Antibody Fv variants against a bacterial ThiS family protein

The target is a bacterial ThiS family protein: MRINLKSNYLLLGSINIDSIDLDVAEITLKELVRIISNRSTTSASLEYLNSDGTKLQPVFEVHVNGRILDLCENGVDTVLRDRDTVDFYLEPPYGG

The starting Fv, numbered sequentially along its heavy (HC) and light (LC) chains, is: VH: QVQLKESGPDLVQPSQTLSLTCTVSGFSLTDYLVHWVRQPPGKGLEWVGTLWYDGDTSYNSALKSRLSISRDTSKNQVFLKLSSLETEDTAMYYCTRDLINGSSILGLHYWGQGTSVTVSS VL: DIQMTQTTSSLSASLGDRVTFSCRASQDIGGRLNWYQQKPDGTVKLLIFYRNIKPSGVPSRFSGSGSGTDYSLTIANLEQEDFATYFCQQTYNAEGTFGSGTKLEIK

Here is the predicted structure of the unmutated complex.
Amino acid sequence: MRINLKSNYLLLGSINIDSIDLDVAEITLKELVRIISNRSTTSASLEYLNSDGTKLQPVFEVHVNGRILDLCENGVDTVLRDRDTVDFYLEPPYGG
Amino acid sequence: QVQLKESGPDLVQPSQTLSLTCTVSGFSLTDYLVHWVRQPPGKGLEWVGTLWYDGDTSYNSALKSRLSISRDTSKNQVFLKLSSLETEDTAMYYCTRDLINGSSILGLHYWGQGTSVTVSS
Amino acid sequence: DIQMTQTTSSLSASLGDRVTFSCRASQDIGGRLNWYQQKPDGTVKLLIFYRNIKPSGVPSRFSGSGSGTDYSLTIANLEQEDFATYFCQQTYNAEGTFGSGTKLEIK
Repeated sequence: MRINLKSNYLLLGSINIDSIDLDVAEITLKELVRIISNRSTTSASLEYLNSDGTKLQPVFEVHVNGRILDLCENGVDTVLRDRDTVDFYLEPPYGG
Repeated sequence: QVQLKESGPDLVQPSQTLSLTCTVSGFSLTDYLVHWVRQPPGKGLEWVGTLWYDGDTSYNSALKSRLSISRDTSKNQVFLKLSSLETEDTAMYYCTRDLINGSSILGLHYWGQGTSVTVSS
Repeated sequence: DIQMTQTTSSLSASLGDRVTFSCRASQDIGGRLNWYQQKPDGTVKLLIFYRNIKPSGVPSRFSGSGSGTDYSLTIANLEQEDFATYFCQQTYNAEGTFGSGTKLEIK
């Protein structure tokens, strides 16, 4: 499975990453964001989900195939398909 | 197809330096992490070190003073050197590629067949 | 350093059985836990990454669970090829520490 990525901040410790390749049959958005929250020695990790894993933290906005996650029926449980596009935006609450 | 193959001497003496080569194909060393893992006879798996996509390295703290991992991206090769060998360094040595591209450790998905190294006088 | 503990060194089971392997981390690792199968010939396969996600081709009878410090691998309906040694691994930090393994033997 390949997932196309766009973001306004550093994903996976590199700004050159515009896709990930995962050898999986399926993955949910929740699982994807947990994977990219990974702690590594070369980059700071980001926590996308709230403490119980049910929602995105408010500073993040995610689109799946151009559709904002709030309009996706299953929210973070949205199942991703091969070559889906996931857009990540870090939106500080005080940016004017 | 992603492939990794370890090569090097099967018998070395204490105090010598072990030199192993991992030859890769089907991916770029500048896109993925390559890990070295070893397994002493009758024992479990032990992480040795990681070569990161940008050429940086992370080493097992118990081996760090004797360990060097490097690469030649044009030859698709990753190298492991372990100096001041002890009999306890006897093990099967594996190179593996991480599951995901980029700078994250996710899972050791692609494995070489391993190469057996015996450290004995 | 994060230590990974698999207290059971071996399990015995029959074809068709359900077995569960346990793994404990010395600290909360946030679900960053993998499972590997090592066949008697030495070949190693990633079965589960990030607690419960399966690579392509891993059969549905394998499942992972857990949180915090305590994690499990379950194999339902054991088949002949499942008799192997199973290792957990943390990926919370770069050291990627493995457990000591649990060997699954035919009863």

All structures and binding outcomes are computed, and none has been tested experimentally.

The first variant combines HC Leu99→Val and Ser103→Asn in CDR-H3 with LC Gly30→Asp in CDR-L1, and is predicted to boost binding. Val99 still rests against target Leu22, and Asn103 keeps the hydrogen bond to the target Leu12 backbone. HC Asn101 and LC Arg32 gain packing on target Asp21 and Asn38, perhaps outweighing repulsion between Asp30 and target Glu47. This variant becomes the parent sequence.

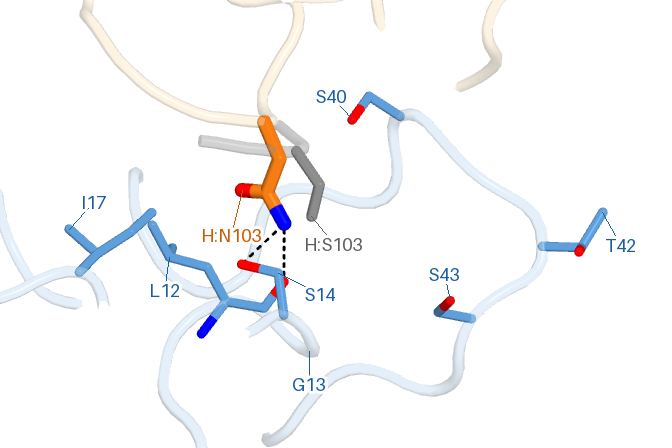
HC Ser103→Asn near target Leu12, with the old side chain gray, the new one orange and target residues blue. Only one of the repeated predictions is pictured each time, with dashes for its possible hydrogen bonds; a bond that most other predictions lack is treated as absent in the text.

With HC Tyr32→Arg (CDR-H1), HC Ser104→Phe and LC Asn52→Ser (CDR-L2), predicted affinity rises. Tyr32 only grazed target Asp21, whereas arginine packs against it and forms a salt bridge with target Asp23. Phe104 adds hydrophobic contact with target Leu12, while LC position 52 stays peripheral. These gains plausibly offset lost hydrogen bonds to target Asn38 and Arg39, and all three swaps are kept.

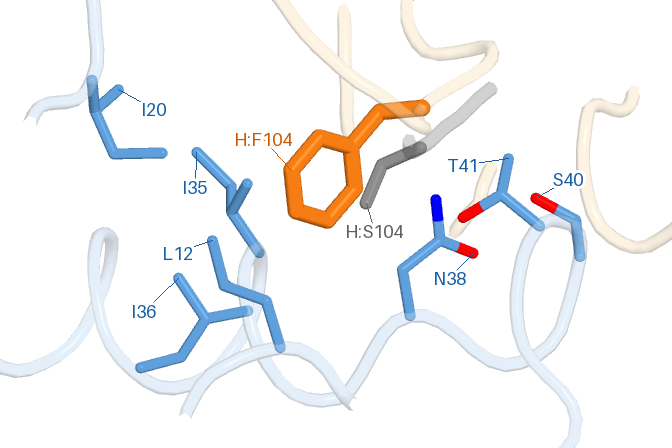
HC Ser104→Phe near target Leu12 and Asn38.

For HC Ile100→Thr, HC His109→Asp and LC Arg32→Glu, the predicted effect is strongly negative. No reliable complex emerges, so explanations rest on the parent sequence, which stays. Threonine offers less hydrophobic surface to target Ile20 and Leu22, aspartate could repel target Asp23, and glutamate cannot replace arginine's hydrogen bonds to the backbone of target Arg34 and Ser37.

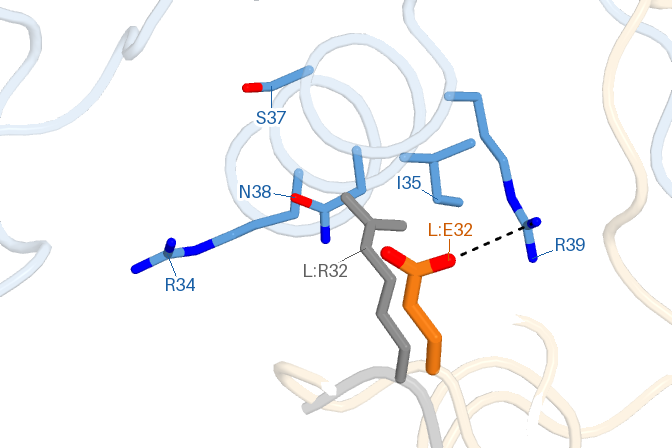
LC Arg32→Glu near target Arg34, Ser37 and Asn38.

HC Trp52→His (CDR-H2), Ile100→Leu and Leu106→Ile leave predicted binding about level. Position 52 has no stable target contact either way. Leu100 retains target Leu22 but loses Ile20, and Ile106 still meets target Ile35. These similar hydrophobic side chains appear tolerated, but the swaps are not adopted.

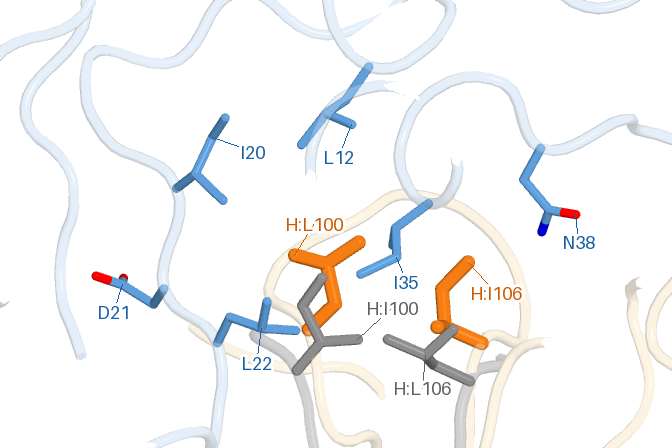
HC Ile100→Leu and Leu106→Ile near target Ile20, Leu22 and Ile35.

The variant with HC Gly102→Leu, HC His109→Ser and LC Gly31→Asp is expected to be a stronger binder. Two glycines without stable contacts become interface residues: Leu102 packs against the hydrophobic target residues Leu12, Ile17 and Ile20, and Asp31 forms a salt bridge with target helix residue Arg34. Ser109 preserves the hydrogen bond to target Asp23. Either addition could explain the gain despite a few lost contacts, and this becomes the parent sequence.

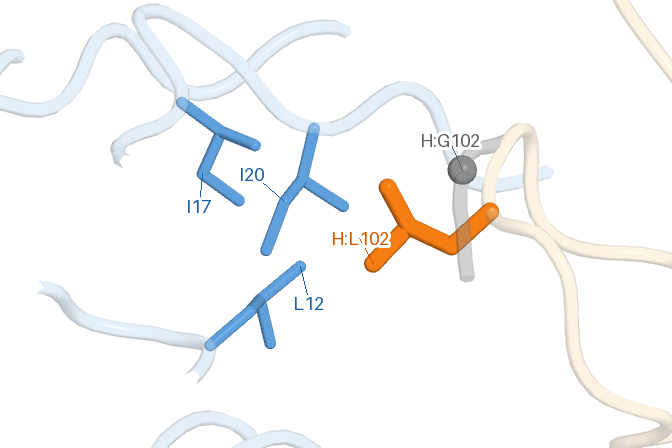
HC Gly102→Leu beside target Leu12, Ile17 and Ile20.

HC Ile105→Glu with LC Asp31→Met and Arg32→Gln is computed to be roughly neutral. Position 105 bonds to target Arg39 through its backbone, which glutamate preserves. Met31 trades the salt bridge with target Arg34 for packing, while Gln32 hydrogen-bonds to Arg39 where arginine brought a like charge. Gains and losses may cancel, and the parent sequence stands.

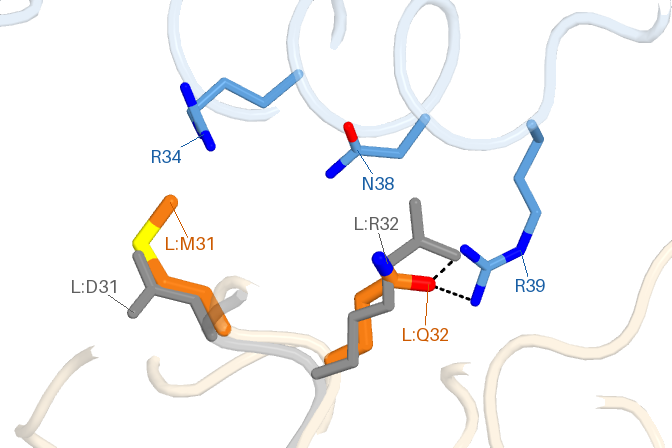
LC Arg32→Gln and Asp31→Met near target Arg34, Asn38 and Arg39.

After HC Phe104→Arg, LC Asp31→Gly and LC Pro55→Asp, predicted affinity falls sharply. The model finds no dependable binding position. Phe104 lay against target Ile35 and Arg39, where another positive charge probably fits poorly. Glycine removes the salt bridge to target Arg34, and Asp55 could bring negative charge near target Asp23. The variant is discarded.

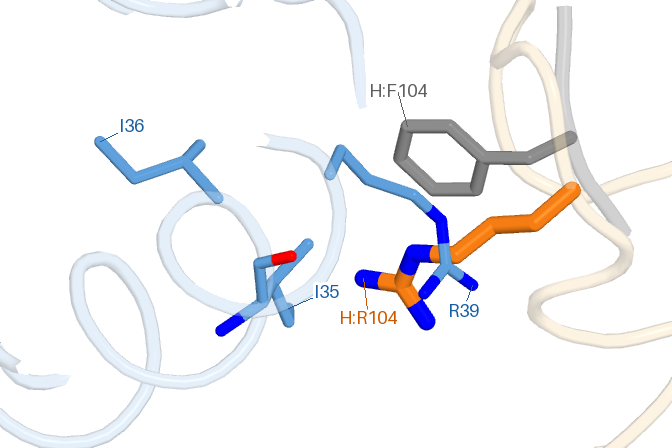
HC Phe104→Arg, overlaid on the parent pose, near target Ile35 and Arg39.

HC Arg97→Lys, HC Ile100→Leu and LC Asp31→Glu are together computed to be unfavorable. Lys97 and Glu31 keep the salt bridges to target Asp23 and Arg34, respectively, and Leu100 contacts target Ile20 and Leu22. The contacts do not explain the decline, and the parent sequence is retained.

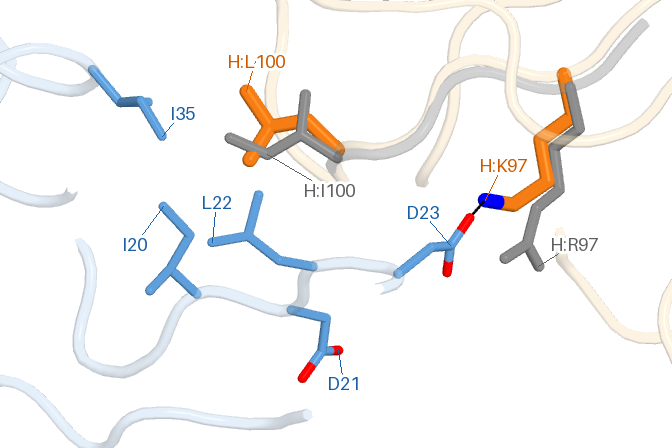
HC Ile100→Leu and Arg97→Lys near target Ile20, Leu22 and Asp23.

Combining HC Asn101→Asp, HC Ser109→Pro and the framework swap LC Phe49→Ile is predicted to diminish binding greatly. The complex cannot be modelled with confidence. Asn101 hydrogen-bonded to the target strand at Asp21, which an aspartate may repel. Proline lacks serine's hydroxyl for target Asp23, and isoleucine may cover target Val24 less well. None is kept.

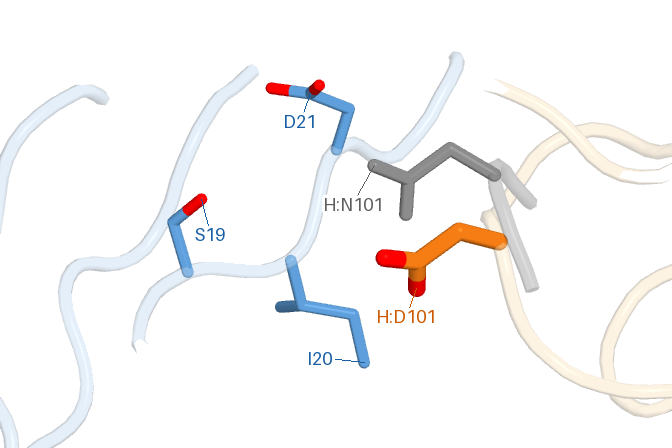
HC Asn101→Asp near target Ser19, Ile20 and Asp21.

The variant carrying HC Asn101→Ile, HC Ser109→Tyr and LC Ile53→Phe is expected to be a much weaker binder. Its placement is also uncertain. Isoleucine cannot make asparagine's side-chain hydrogen bond to the target Asp21 backbone. The aromatic rings may crowd target Asp23 at HC 109, and target Glu31 and Ile35 at LC 53. The parent sequence remains.

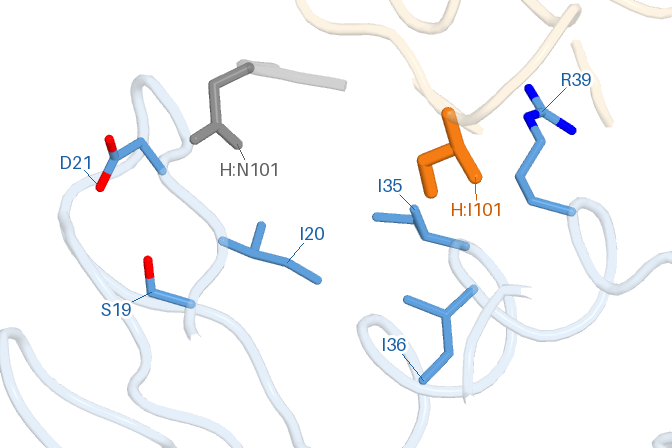
HC Asn101→Ile, overlaid on the parent pose, near target Ile20 and Asp21.

For HC Arg32→Tyr, HC Ile100→Gly and LC Arg32→Asn, the predicted effect is negative. Tyrosine gives up a salt bridge to target Asp23, glycine loses the packing on target Ile20 and Leu22, and HC Leu102 loses target Leu12 and Ile17. LC Asn32 still hydrogen-bonds to target Asn38, so the HC swaps are the likelier cause. The variant is dropped.

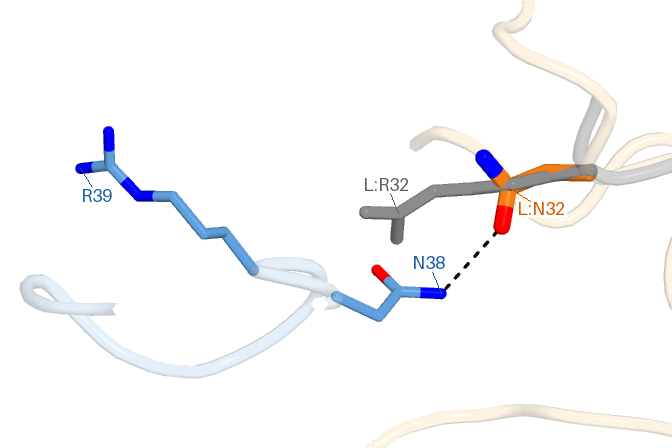
LC Arg32→Asn near target Asn38 and Arg39.

With HC Arg32→Lys, HC Phe104→Leu and LC Tyr50→Arg, predicted affinity falls steeply. Lysine keeps the charge but not the salt bridge to target Asp23, and Leu104 only brushes target Ile35. Arg50 replaces packing on target Arg34 with a hydrogen bond to its backbone. A new salt bridge from LC Asp30 to Arg34 apparently cannot compensate, and the parent sequence holds.

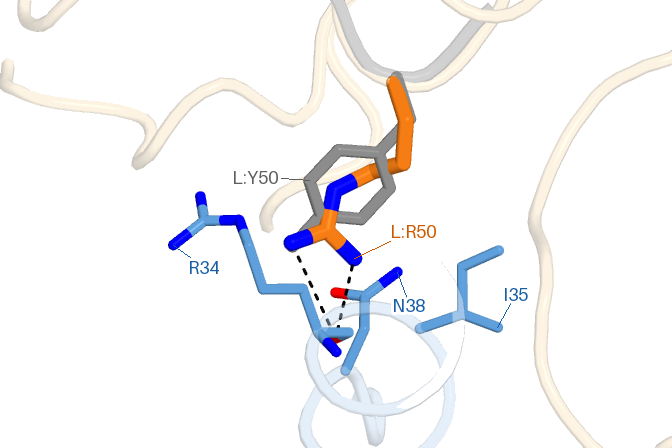
LC Tyr50→Arg near target Arg34, Ile35 and Asn38.

LC Arg32→Asn, Lys54→Arg and Ala94→Leu (CDR-L3) make little difference to predicted binding. Asn32 hydrogen-bonds to target Asn38 and Arg39, position 54 hardly reaches target Val24, and position 94 has no stable contact. LC 32 thus seems not to need a positive charge. The swaps are not carried forward.

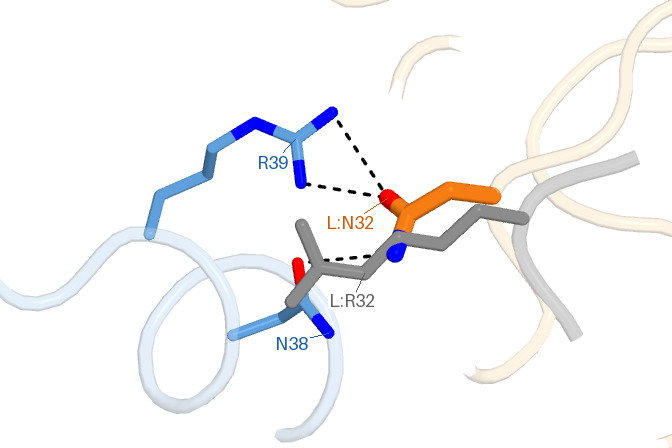
LC Arg32→Asn beside target Asn38 and Arg39.

HC Arg32→Leu, Val99→Thr and Phe104→Ser are computed to be highly unfavorable. Target Asp23 loses both the Arg32 salt bridge and the backbone hydrogen bond from position 99, while Ser104 touches target Arg39 but no longer Ile35. Weakening both sites probably accounts for the loss, and the variant is set aside.

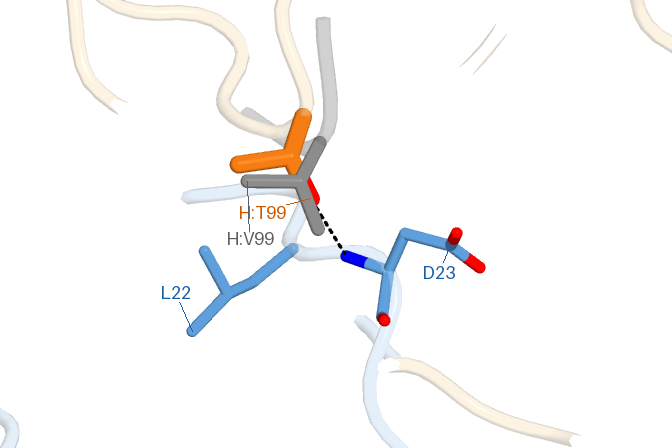
HC Val99→Thr near target Leu22 and Asp23.

HC Arg32→Asp, Val99→Trp and Asn101→Ser are predicted to diminish binding severely. No credible complex results. Aspartate would put a like charge where arginine paired with target Asp23, tryptophan may be too bulky for the backbone pairing there, and serine may not reach the target Asp21 backbone. The parent sequence is unchanged.

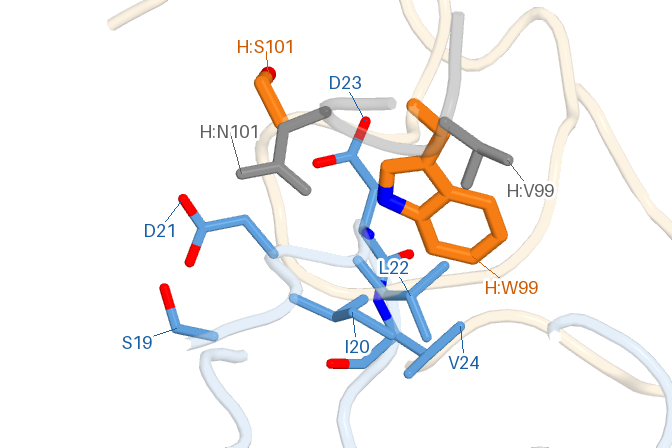
HC Val99→Trp and Asn101→Ser, overlaid on the parent pose, near target Asp21, Leu22 and Asp23.

The best design carries the swaps of the first, second and fifth variants, and is expected to bind far more strongly than the starting Fv: VH: QVQLKESGPDLVQPSQTLSLTCTVSGFSLTDRLVHWVRQPPGKGLEWVGTLWYDGDTSYNSALKSRLSISRDTSKNQVFLKLSSLETEDTAMYYCTRDVINLNFILGLSYWGQGTSVTVSS VL: DIQMTQTTSSLSASLGDRVTFSCRASQDIDDRLNWYQQKPDGTVKLLIFYRSIKPSGVPSRFSGSGSGTDYSLTIANLEQEDFATYFCQQTYNAEGTFGSGTKLEIK

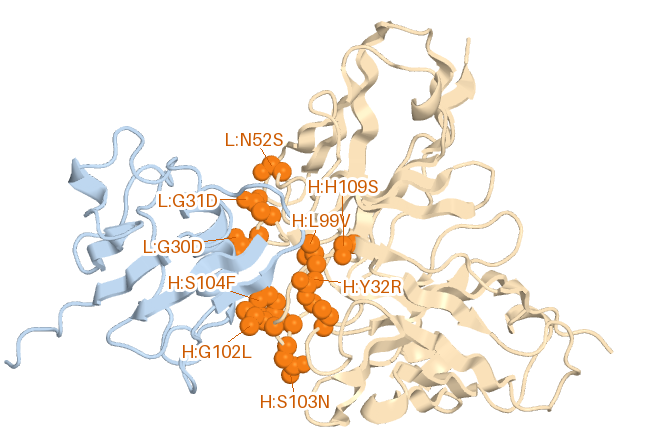
The final complex, with the target pale blue, the binder pale orange and side chains that differ from the start as orange spheres.

The predictions favor surrounding target Asp23 with arginines at HC 32 and 97, a small hydrogen-bonding residue at HC 109, and backbone bonds from HC Val99 and LC Ser56. Along the target strand and nearby loop, they favor branched hydrophobic side chains at HC 100 and 102, with asparagine between them. On the target helix, they favor HC Phe104, HC Leu106, LC Tyr50 and LC Ile53 around Ile35, aspartate at LC 31 facing Arg34, and a hydrogen-bond donor at LC 32. Although no swap is tested alone, they argue against acidic residues facing target Asp21 or Asp23, added positive charge at HC 104, and polar or much bulkier replacements at the hydrophobic contacts.